The chemical problem at this site was how to cover an oily patch with positive charge at its edges. The target was a glutathione S-transferase N-terminal domain-containing protein from Actinomycetes, and the binder was a 79-residue helical miniprotein. Every structure and every effect on binding described here was computed, not measured.

Target sequence: MSTQADEVVVYTRPGCPYSMLLRLGIRRTGLQHTEVDIWQDPQAAAFVRSVADGNETVPTVTIGGTAMVNPSTQQVMAAVAQHAPHLLPPSDAKPRRLGLRRRDAGQDGSS

Starting binder sequence: SEEEEALAEIVVQLQQIAKIMGYDSERFKKVLTENRDDAEFLQLVAEYLRKHNSKSKKLSKEDKEKVEKLIERIEEIFQ

On the target, a loop carrying Pro14 and Gly15 led into a helical surface formed by Pro17, Tyr18, Met20, Leu21 and Leu24. Arg13 flanked one end, and Arg23, Arg27 and Arg28 lay toward the other. The binder covered this surface with its second and third helices and adjoining loops. All mutations below were in the binder, and each variant was built on, and compared with, the best design so far.

## Variant 1: position 35

The mutation p.Asn35Lys replaced a small amide in helix 2 that only grazed the target's Leu21. Predicted affinity fell sharply. No reliable complex emerged, and such a faint original contact hardly explained why. A long, positive side chain may have been unwelcome beside a leucine on an arginine-rich surface.

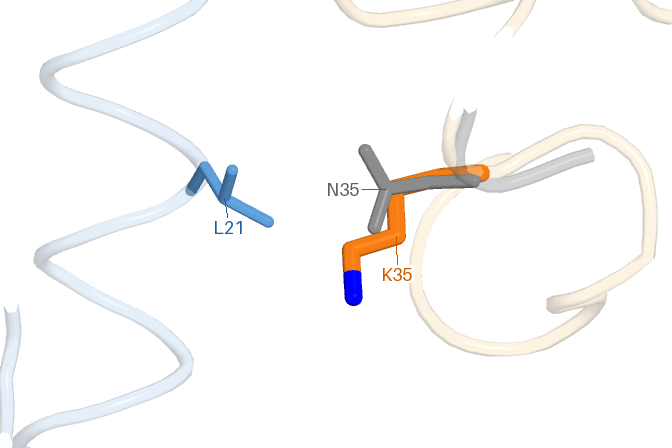
p.Asn35Lys overlaid on the earlier pose near target Leu21, with the old side chain gray, the new one orange and target residues blue. These views use one predicted model apiece and draw its polar contacts as dashes; the text goes by what most predictions agree on, which may be fewer bonds.

## Variant 2: positions 28, 44 and 48

In p.Phe28Glu + p.Leu44Glu + p.Tyr48Val, all three original residues touched the target's Met20; the phenylalanine also reached Gly15 and Pro17, and the leucine Leu24. The combination was predicted to be very harmful and gave no dependable binding mode. Burying carboxylates against hydrocarbon was a likely cost, since they must shed water without gaining a partner.

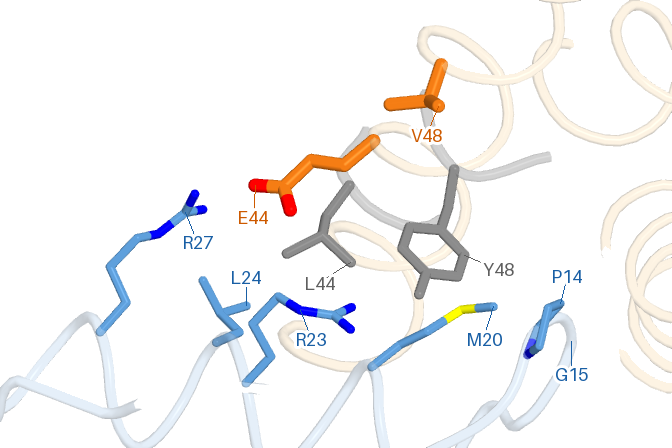
p.Tyr48Val and p.Leu44Glu on the earlier pose, near target Met20 and Leu24.

## Variant 3: positions 23, 31 and 41

Next came p.Tyr23His + p.Val31Leu + p.Phe41Asn. The binder's Tyr23 had lain against target Pro14 and Gly15, Val31 against Pro17 and Tyr18, and Phe41 across Met20, Leu21 and Leu24. A large fall in predicted affinity followed, with the binder's placement uncertain. Trading the central ring for a small amide was a plausible cause, though not an isolated one.

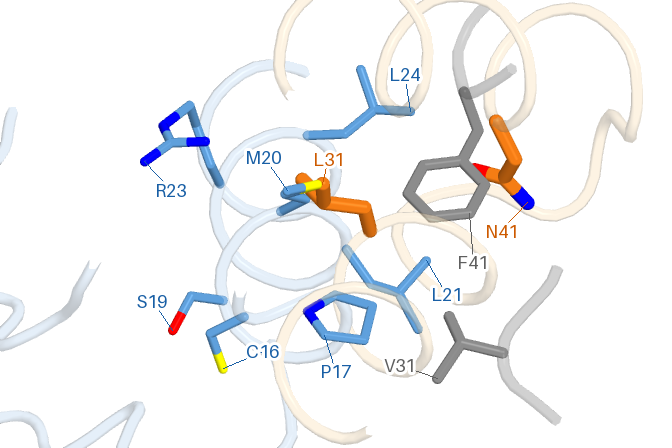
p.Phe41Asn and p.Val31Leu on the earlier pose, near target Pro17, Met20 and Leu21.

## Variant 4: position 44

On its own, p.Leu44Val shortened a helix 3 residue that rested on the target's Met20 and Leu24. Predicted affinity dropped steeply, and no convincing complex remained. Valine branches next to the backbone and suits helices less well than leucine, so shape may have mattered more than lost bulk.

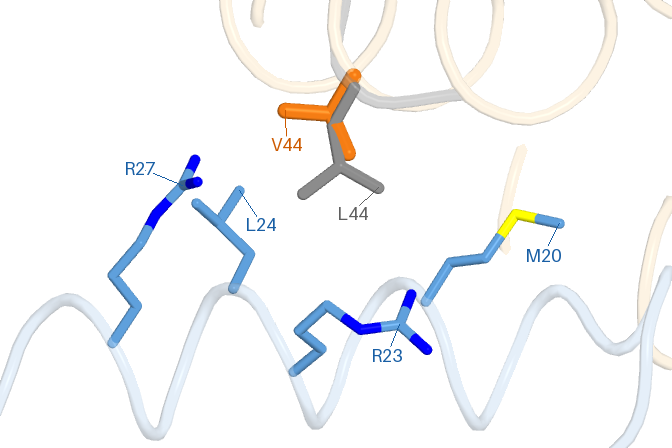
p.Leu44Val on the earlier pose, beside target Met20 and Leu24.

## Variant 5: positions 23, 44 and 45

With p.Tyr23Val + p.Leu44Ile + p.Val45Phe, the changes fell on the tyrosine beside target Pro14 and Gly15 and on two neighbours touching target Met20. They were predicted to do considerable harm, leaving the docking unresolved. Isoleucine shares valine's early branch, and the phenylalanine may have crowded Met20, but their effects could not be separated.

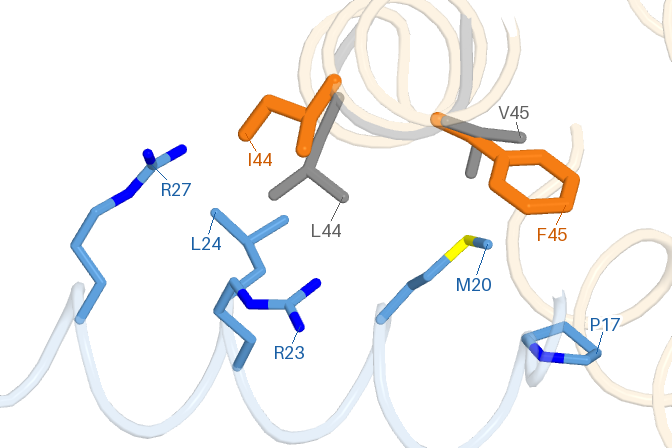
p.Leu44Ile and p.Val45Phe on the earlier pose, around target Met20 and Leu24.

## Variant 6: positions 31, 48 and 52

The set p.Val31Leu + p.Tyr48Gln + p.His52Met altered the valine against target Pro17 and Tyr18, the tyrosine against Met20 and the histidine against Pro14. Predicted affinity fell a long way, and the binder found no trustworthy position. Flexible chains may have covered this surface less well than rings, or the leucine may have been too large.

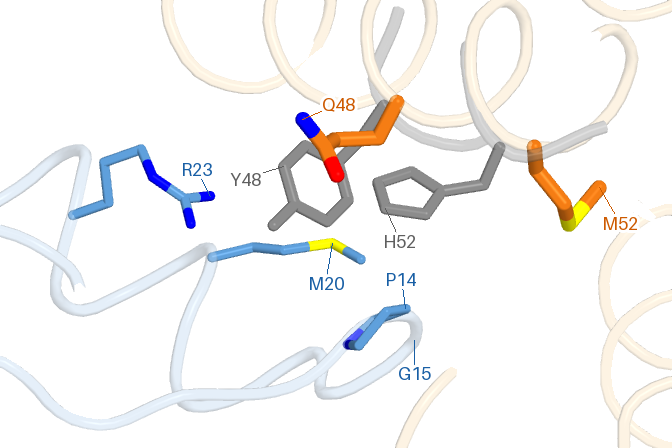
p.Tyr48Gln and p.His52Met on the earlier pose, near target Pro14 and Met20.

## Variant 7: positions 23, 40 and 48

In p.Tyr23Phe + p.Glu40His + p.Tyr48Phe, the tyrosines beside the target's loop and Met20 lost their hydroxyls. The binder's Glu40 had touched target Leu24 and formed salt bridges with target Arg27 and Arg28. The result was a steep predicted loss of affinity, without a credible complex. Both rings survived, so suspicion fell on the missing negative charge, although the hydroxyls could also have mattered.

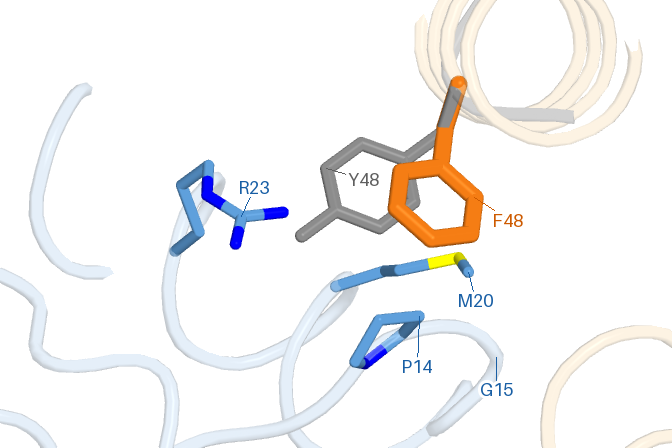
p.Tyr48Phe on the earlier pose, near target Pro14, Gly15 and Met20.

## Variant 8: positions 28, 40 and 41

The mutations p.Phe28Val + p.Glu40Tyr + p.Phe41Gly replaced the ring over target Gly15 and Pro17, the acid paired with the target's arginines, and the ring spanning Met20, Leu21 and Leu24. Together they were predicted to be severely harmful. No arrangement could be trusted, probably because hydrophobic cover and charge pairing disappeared at once.

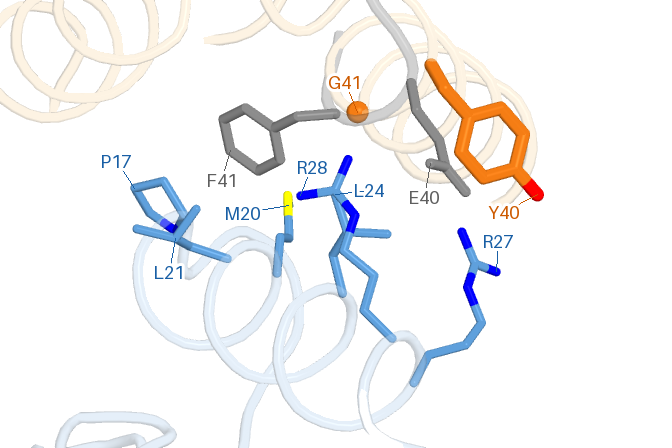
p.Glu40Tyr and p.Phe41Gly on the earlier pose, near target Leu21, Leu24 and Arg28.

## Variant 9: position 27

The single mutation p.Arg27Met changed a helix 2 arginine that leaned on target Pro17 and Tyr18, with its charge close to target Arg13. Predicted affinity rose, and this became the best design so far. Methionine retained the contacts with Pro17 and Tyr18. It apparently supplied the useful, greasy part of arginine without the repulsion between like charges.

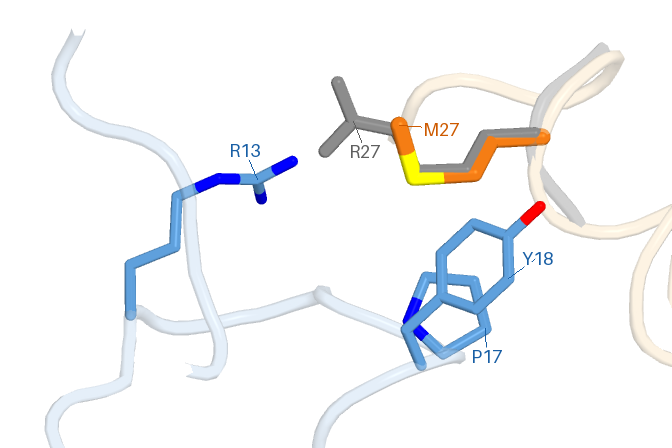
p.Arg27Met beside target Arg13, Pro17 and Tyr18, with the old binder overlaid on the new pose.

## Variant 10: positions 38, 40 and 41

On the Met27 background, p.Asp38Gln + p.Glu40Tyr + p.Phe41Tyr replaced both acids paired with target Arg28 and added a hydroxyl to the ring over Met20, Leu21 and Leu24. Predicted affinity fell heavily, and the bound geometry became unreliable. Losing the salt bridges and pushing a polar group into the oily patch could each have contributed.

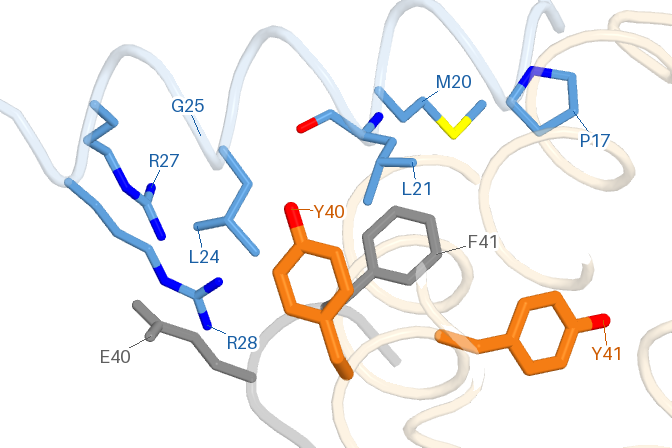
p.Phe41Tyr and p.Glu40Tyr on the earlier pose, near target Met20, Leu24 and Arg28.

## Variant 11: position 28

The mutation p.Phe28Tyr added a hydroxyl to the ring touching target Gly15, Pro17 and Met20. It was predicted to be harmless but no real help, and was not retained. The tyrosine hydrogen-bonded to the Gly15 backbone and stayed against Gly15 and Pro17, but left Met20. The gain and loss may have cancelled.

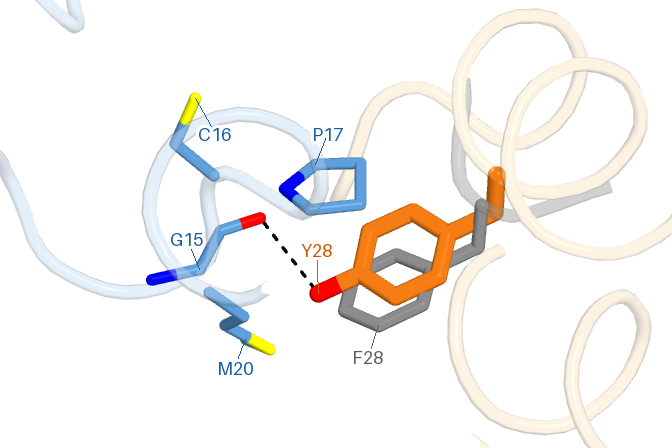
p.Phe28Tyr beside target Gly15, Pro17 and Met20.

## Variant 12: position 41

With p.Phe41Ala, the ring across target Met20, Leu21 and Leu24 shrank to a methyl group. Predicted affinity plunged. Alanine only brushed the two leucines, and the binder shifted, bringing its Glu3 against target Leu100 and its Val31 against Leu21. Those contacts evidently could not replace the ring, which this single change marked as a likely anchor.

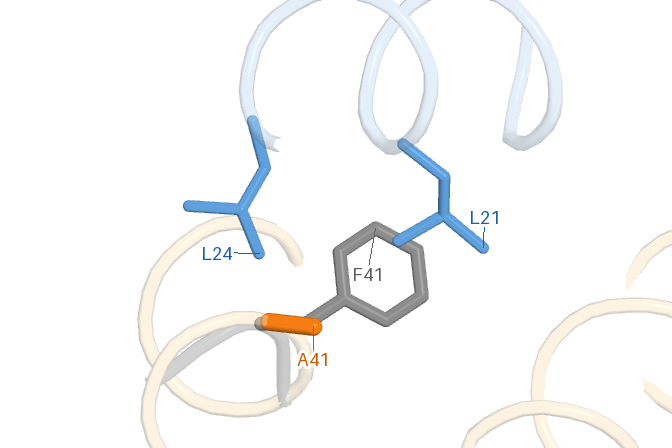
p.Phe41Ala near target Leu21 and Leu24, with the old binder overlaid on the new pose.

## Variant 13: positions 3, 28 and 40

The combination p.Glu3Lys + p.Phe28Tyr + p.Glu40Gln changed a helix 1 residue with no lasting target contact, the ring over Gly15, Pro17 and Met20, and the acid against target Leu24 and Arg28. It was predicted to be helpful, and all three mutations were carried forward.

The binder's Tyr28 again bonded to the Gly15 backbone, Gln40 kept Leu24 and hydrogen-bonded to target Arg28, and Lys3 stayed clear. Binder Leu44 lost touch with Leu24, and Val45 with Met20. Since the tyrosine alone had been neutral, these contacts did not readily explain the gain.

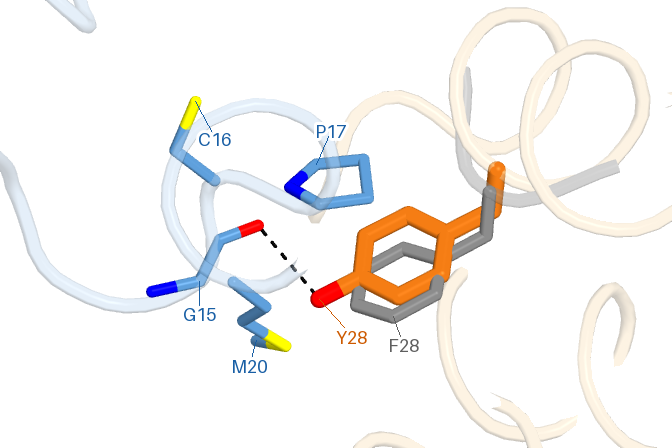
p.Phe28Tyr in the triple mutant, beside target Gly15, Pro17 and Met20.

## Variant 14: position 44

In this new background, p.Leu44Tyr enlarged a residue that now touched only the target's Met20. The mutation was predicted to be strongly harmful and produced no believable complex. The ring may have been hard to accommodate among these particular neighbours, though there were no reliable contacts to check.

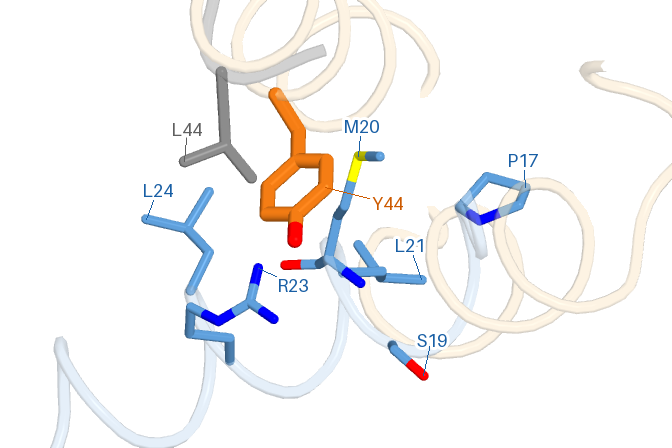
p.Leu44Tyr on the earlier pose, near target Met20, Arg23 and Leu24.

## Variant 15: positions 40, 44 and 48

Before p.Gln40Glu + p.Leu44Gly + p.Tyr48Phe, the glutamine touched target Leu24 and Arg28, the leucine touched Met20, and the tyrosine covered Pro14, Gly15 and Met20 while bonding to the Gly15 backbone. Predicted affinity was essentially unchanged, so the variant was set aside.

The binder's Glu40 regained its salt bridge to target Arg28, Gly44 made no steady contact, and Phe48 kept the ring's contacts without the hydrogen bond. The restored charge may have offset the losses. Here, at least, the leucine was dispensable, which argued against lost bulk as the whole explanation for the earlier valine result.

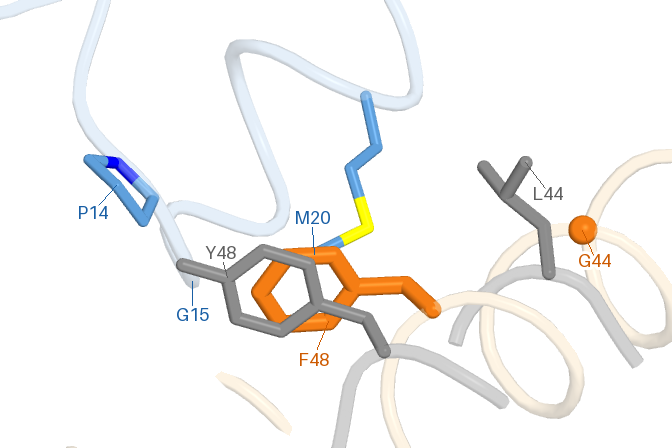
p.Tyr48Phe and p.Leu44Gly near target Pro14, Gly15 and Met20, with the old binder overlaid on the new pose.

## Variant 16: positions 28, 38 and 48

The set p.Tyr28Lys + p.Asp38Gln + p.Tyr48Trp replaced both tyrosines bonded to the target's Gly15 backbone and the aspartate paired with target Arg28. Predicted affinity collapsed, and the binder could not be placed with assurance. With glutamine at binder position 40, no acid remained opposite that arginine; lysine and bulky tryptophan may also have fitted the loop poorly.

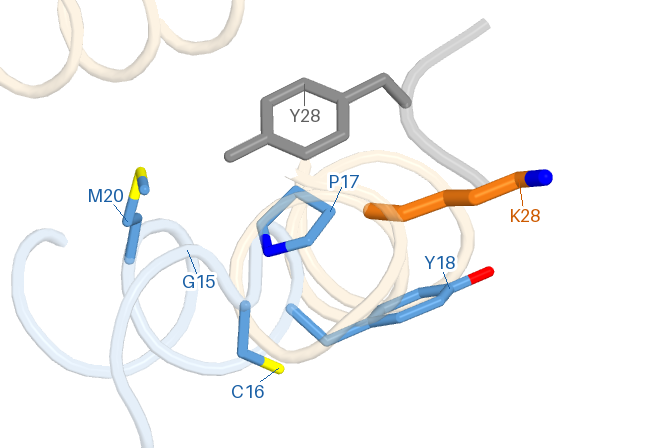
p.Tyr28Lys on the earlier pose, near target Gly15, Pro17 and Met20.

## Variant 17: positions 36, 40 and 44

In p.Arg36Lys + p.Gln40Glu + p.Leu44Tyr, the original loop arginine had no persistent target contact, the glutamine met target Leu24 and Arg28, and the leucine met Met20. Predicted affinity rose, making this the best design so far.

The binder's Tyr44 lay across Met20 and Leu24 and hydrogen-bonded to target Arg23. Glu40 paired with target Arg28 and touched Leu24 and Leu98, while Lys36 stayed off the interface. The same tyrosine had been predicted to be very harmful alone, so its effect depended on the accompanying changes. The glutamate one helical turn away may have steadied it, but a role for the lysine was not excluded.

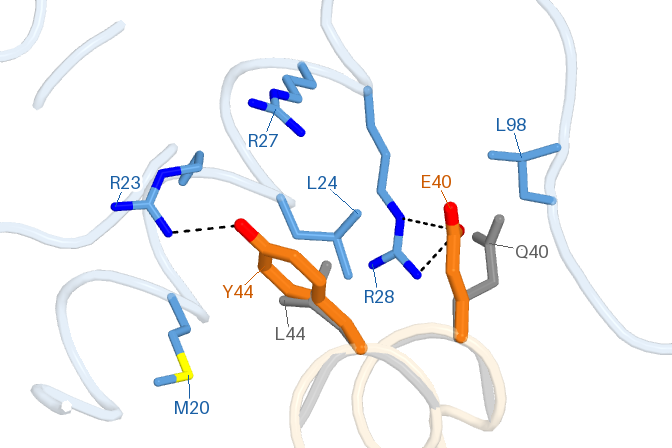
p.Gln40Glu and p.Leu44Tyr near target Arg23, Leu24 and Arg28, with the old binder overlaid on the new pose.

## Variant 18: position 39

The mutation p.Ala39Met lengthened a helix 3 residue that had no regular contact with the target. Predicted affinity held level, and the alanine stayed. Methionine made no lasting contact either, which probably explained the indifference, although binder Tyr28 and Val45 now touched target Met20.

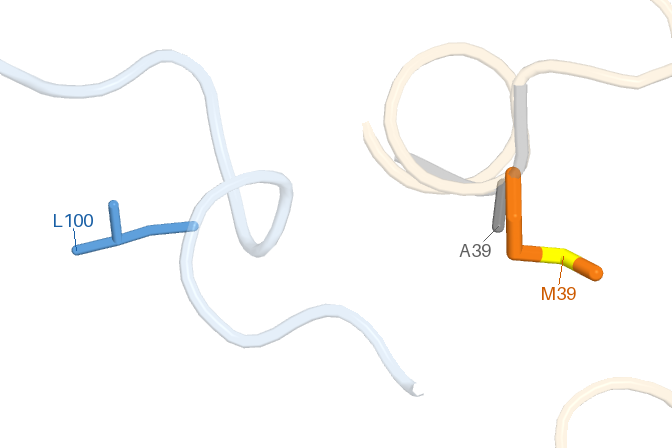
p.Ala39Met shown with target Leu100.

## Variant 19: positions 27, 40 and 78

With p.Met27Gln + p.Glu40Phe + p.Phe78Glu, the changes involved the methionine against target Pro17 and Tyr18, the acid against target Leu24, Leu98 and Arg28, and a helix 4 phenylalanine off the interface. The trio was predicted to be markedly harmful. Gln27 kept the methionine's partners, but Phe40 retained only Leu24. The lost salt bridge was one likely cost; Glu78, which made no steady target contact, might also have unsettled the binder's fold.

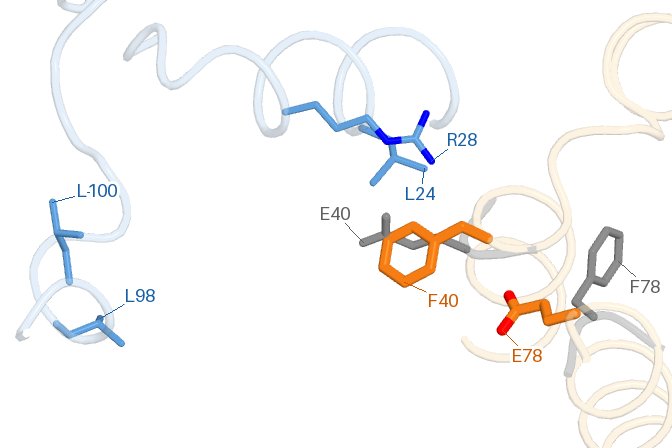
p.Glu40Phe and p.Phe78Glu shown with target Leu24, Arg28 and Leu98.

## What the predictions favored

The best design overall was variant 17, which differed from the start by p.Glu3Lys + p.Arg27Met + p.Phe28Tyr + p.Arg36Lys + p.Leu44Tyr. Its predicted affinity was far higher than the starting design's, and its interface was modelled with confidence.

Final binder sequence: SEKEEALAEIVVQLQQIAKIMGYDSEMYKKVLTENKDDAEFLQYVAEYLRKHNSKSKKLSKEDKEKVEKLIERIEEIFQ

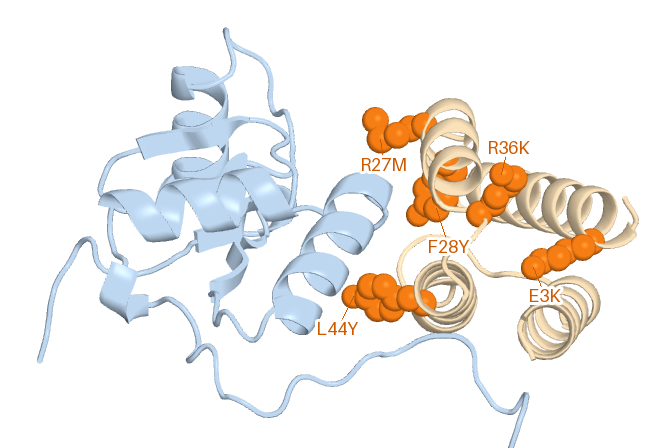
The final complex, with the target pale blue, the binder pale orange and side chains that differ from the start as orange spheres.

The predictions favored a hydrophobic centre, with binder Phe41 over target Met20, Leu21 and Leu24, compact Val31 against Pro17, Tyr18 and Leu21, and Asn35 beside Leu21. Near target Arg13, they preferred uncharged methionine at binder position 27. Rings at binder positions 23, 28 and 48 covered the target's loop at Gly15, although the hydrogen bonds from the last two showed no clear benefit of their own.

At the other edge, they favored binder Asp38 and Glu40 facing target Arg28, with glutamine tolerated at 40. Tyrosine at 44 reached target Arg23, but was favored only alongside Glu40 and Lys36. The things to avoid were shrinking Phe41, placing positive charge at binder positions 27 or 35, and putting valine at 44. On the weaker evidence of combined mutations, the predictions also disfavored charges against the oily patch and rings in place of the acid at 40.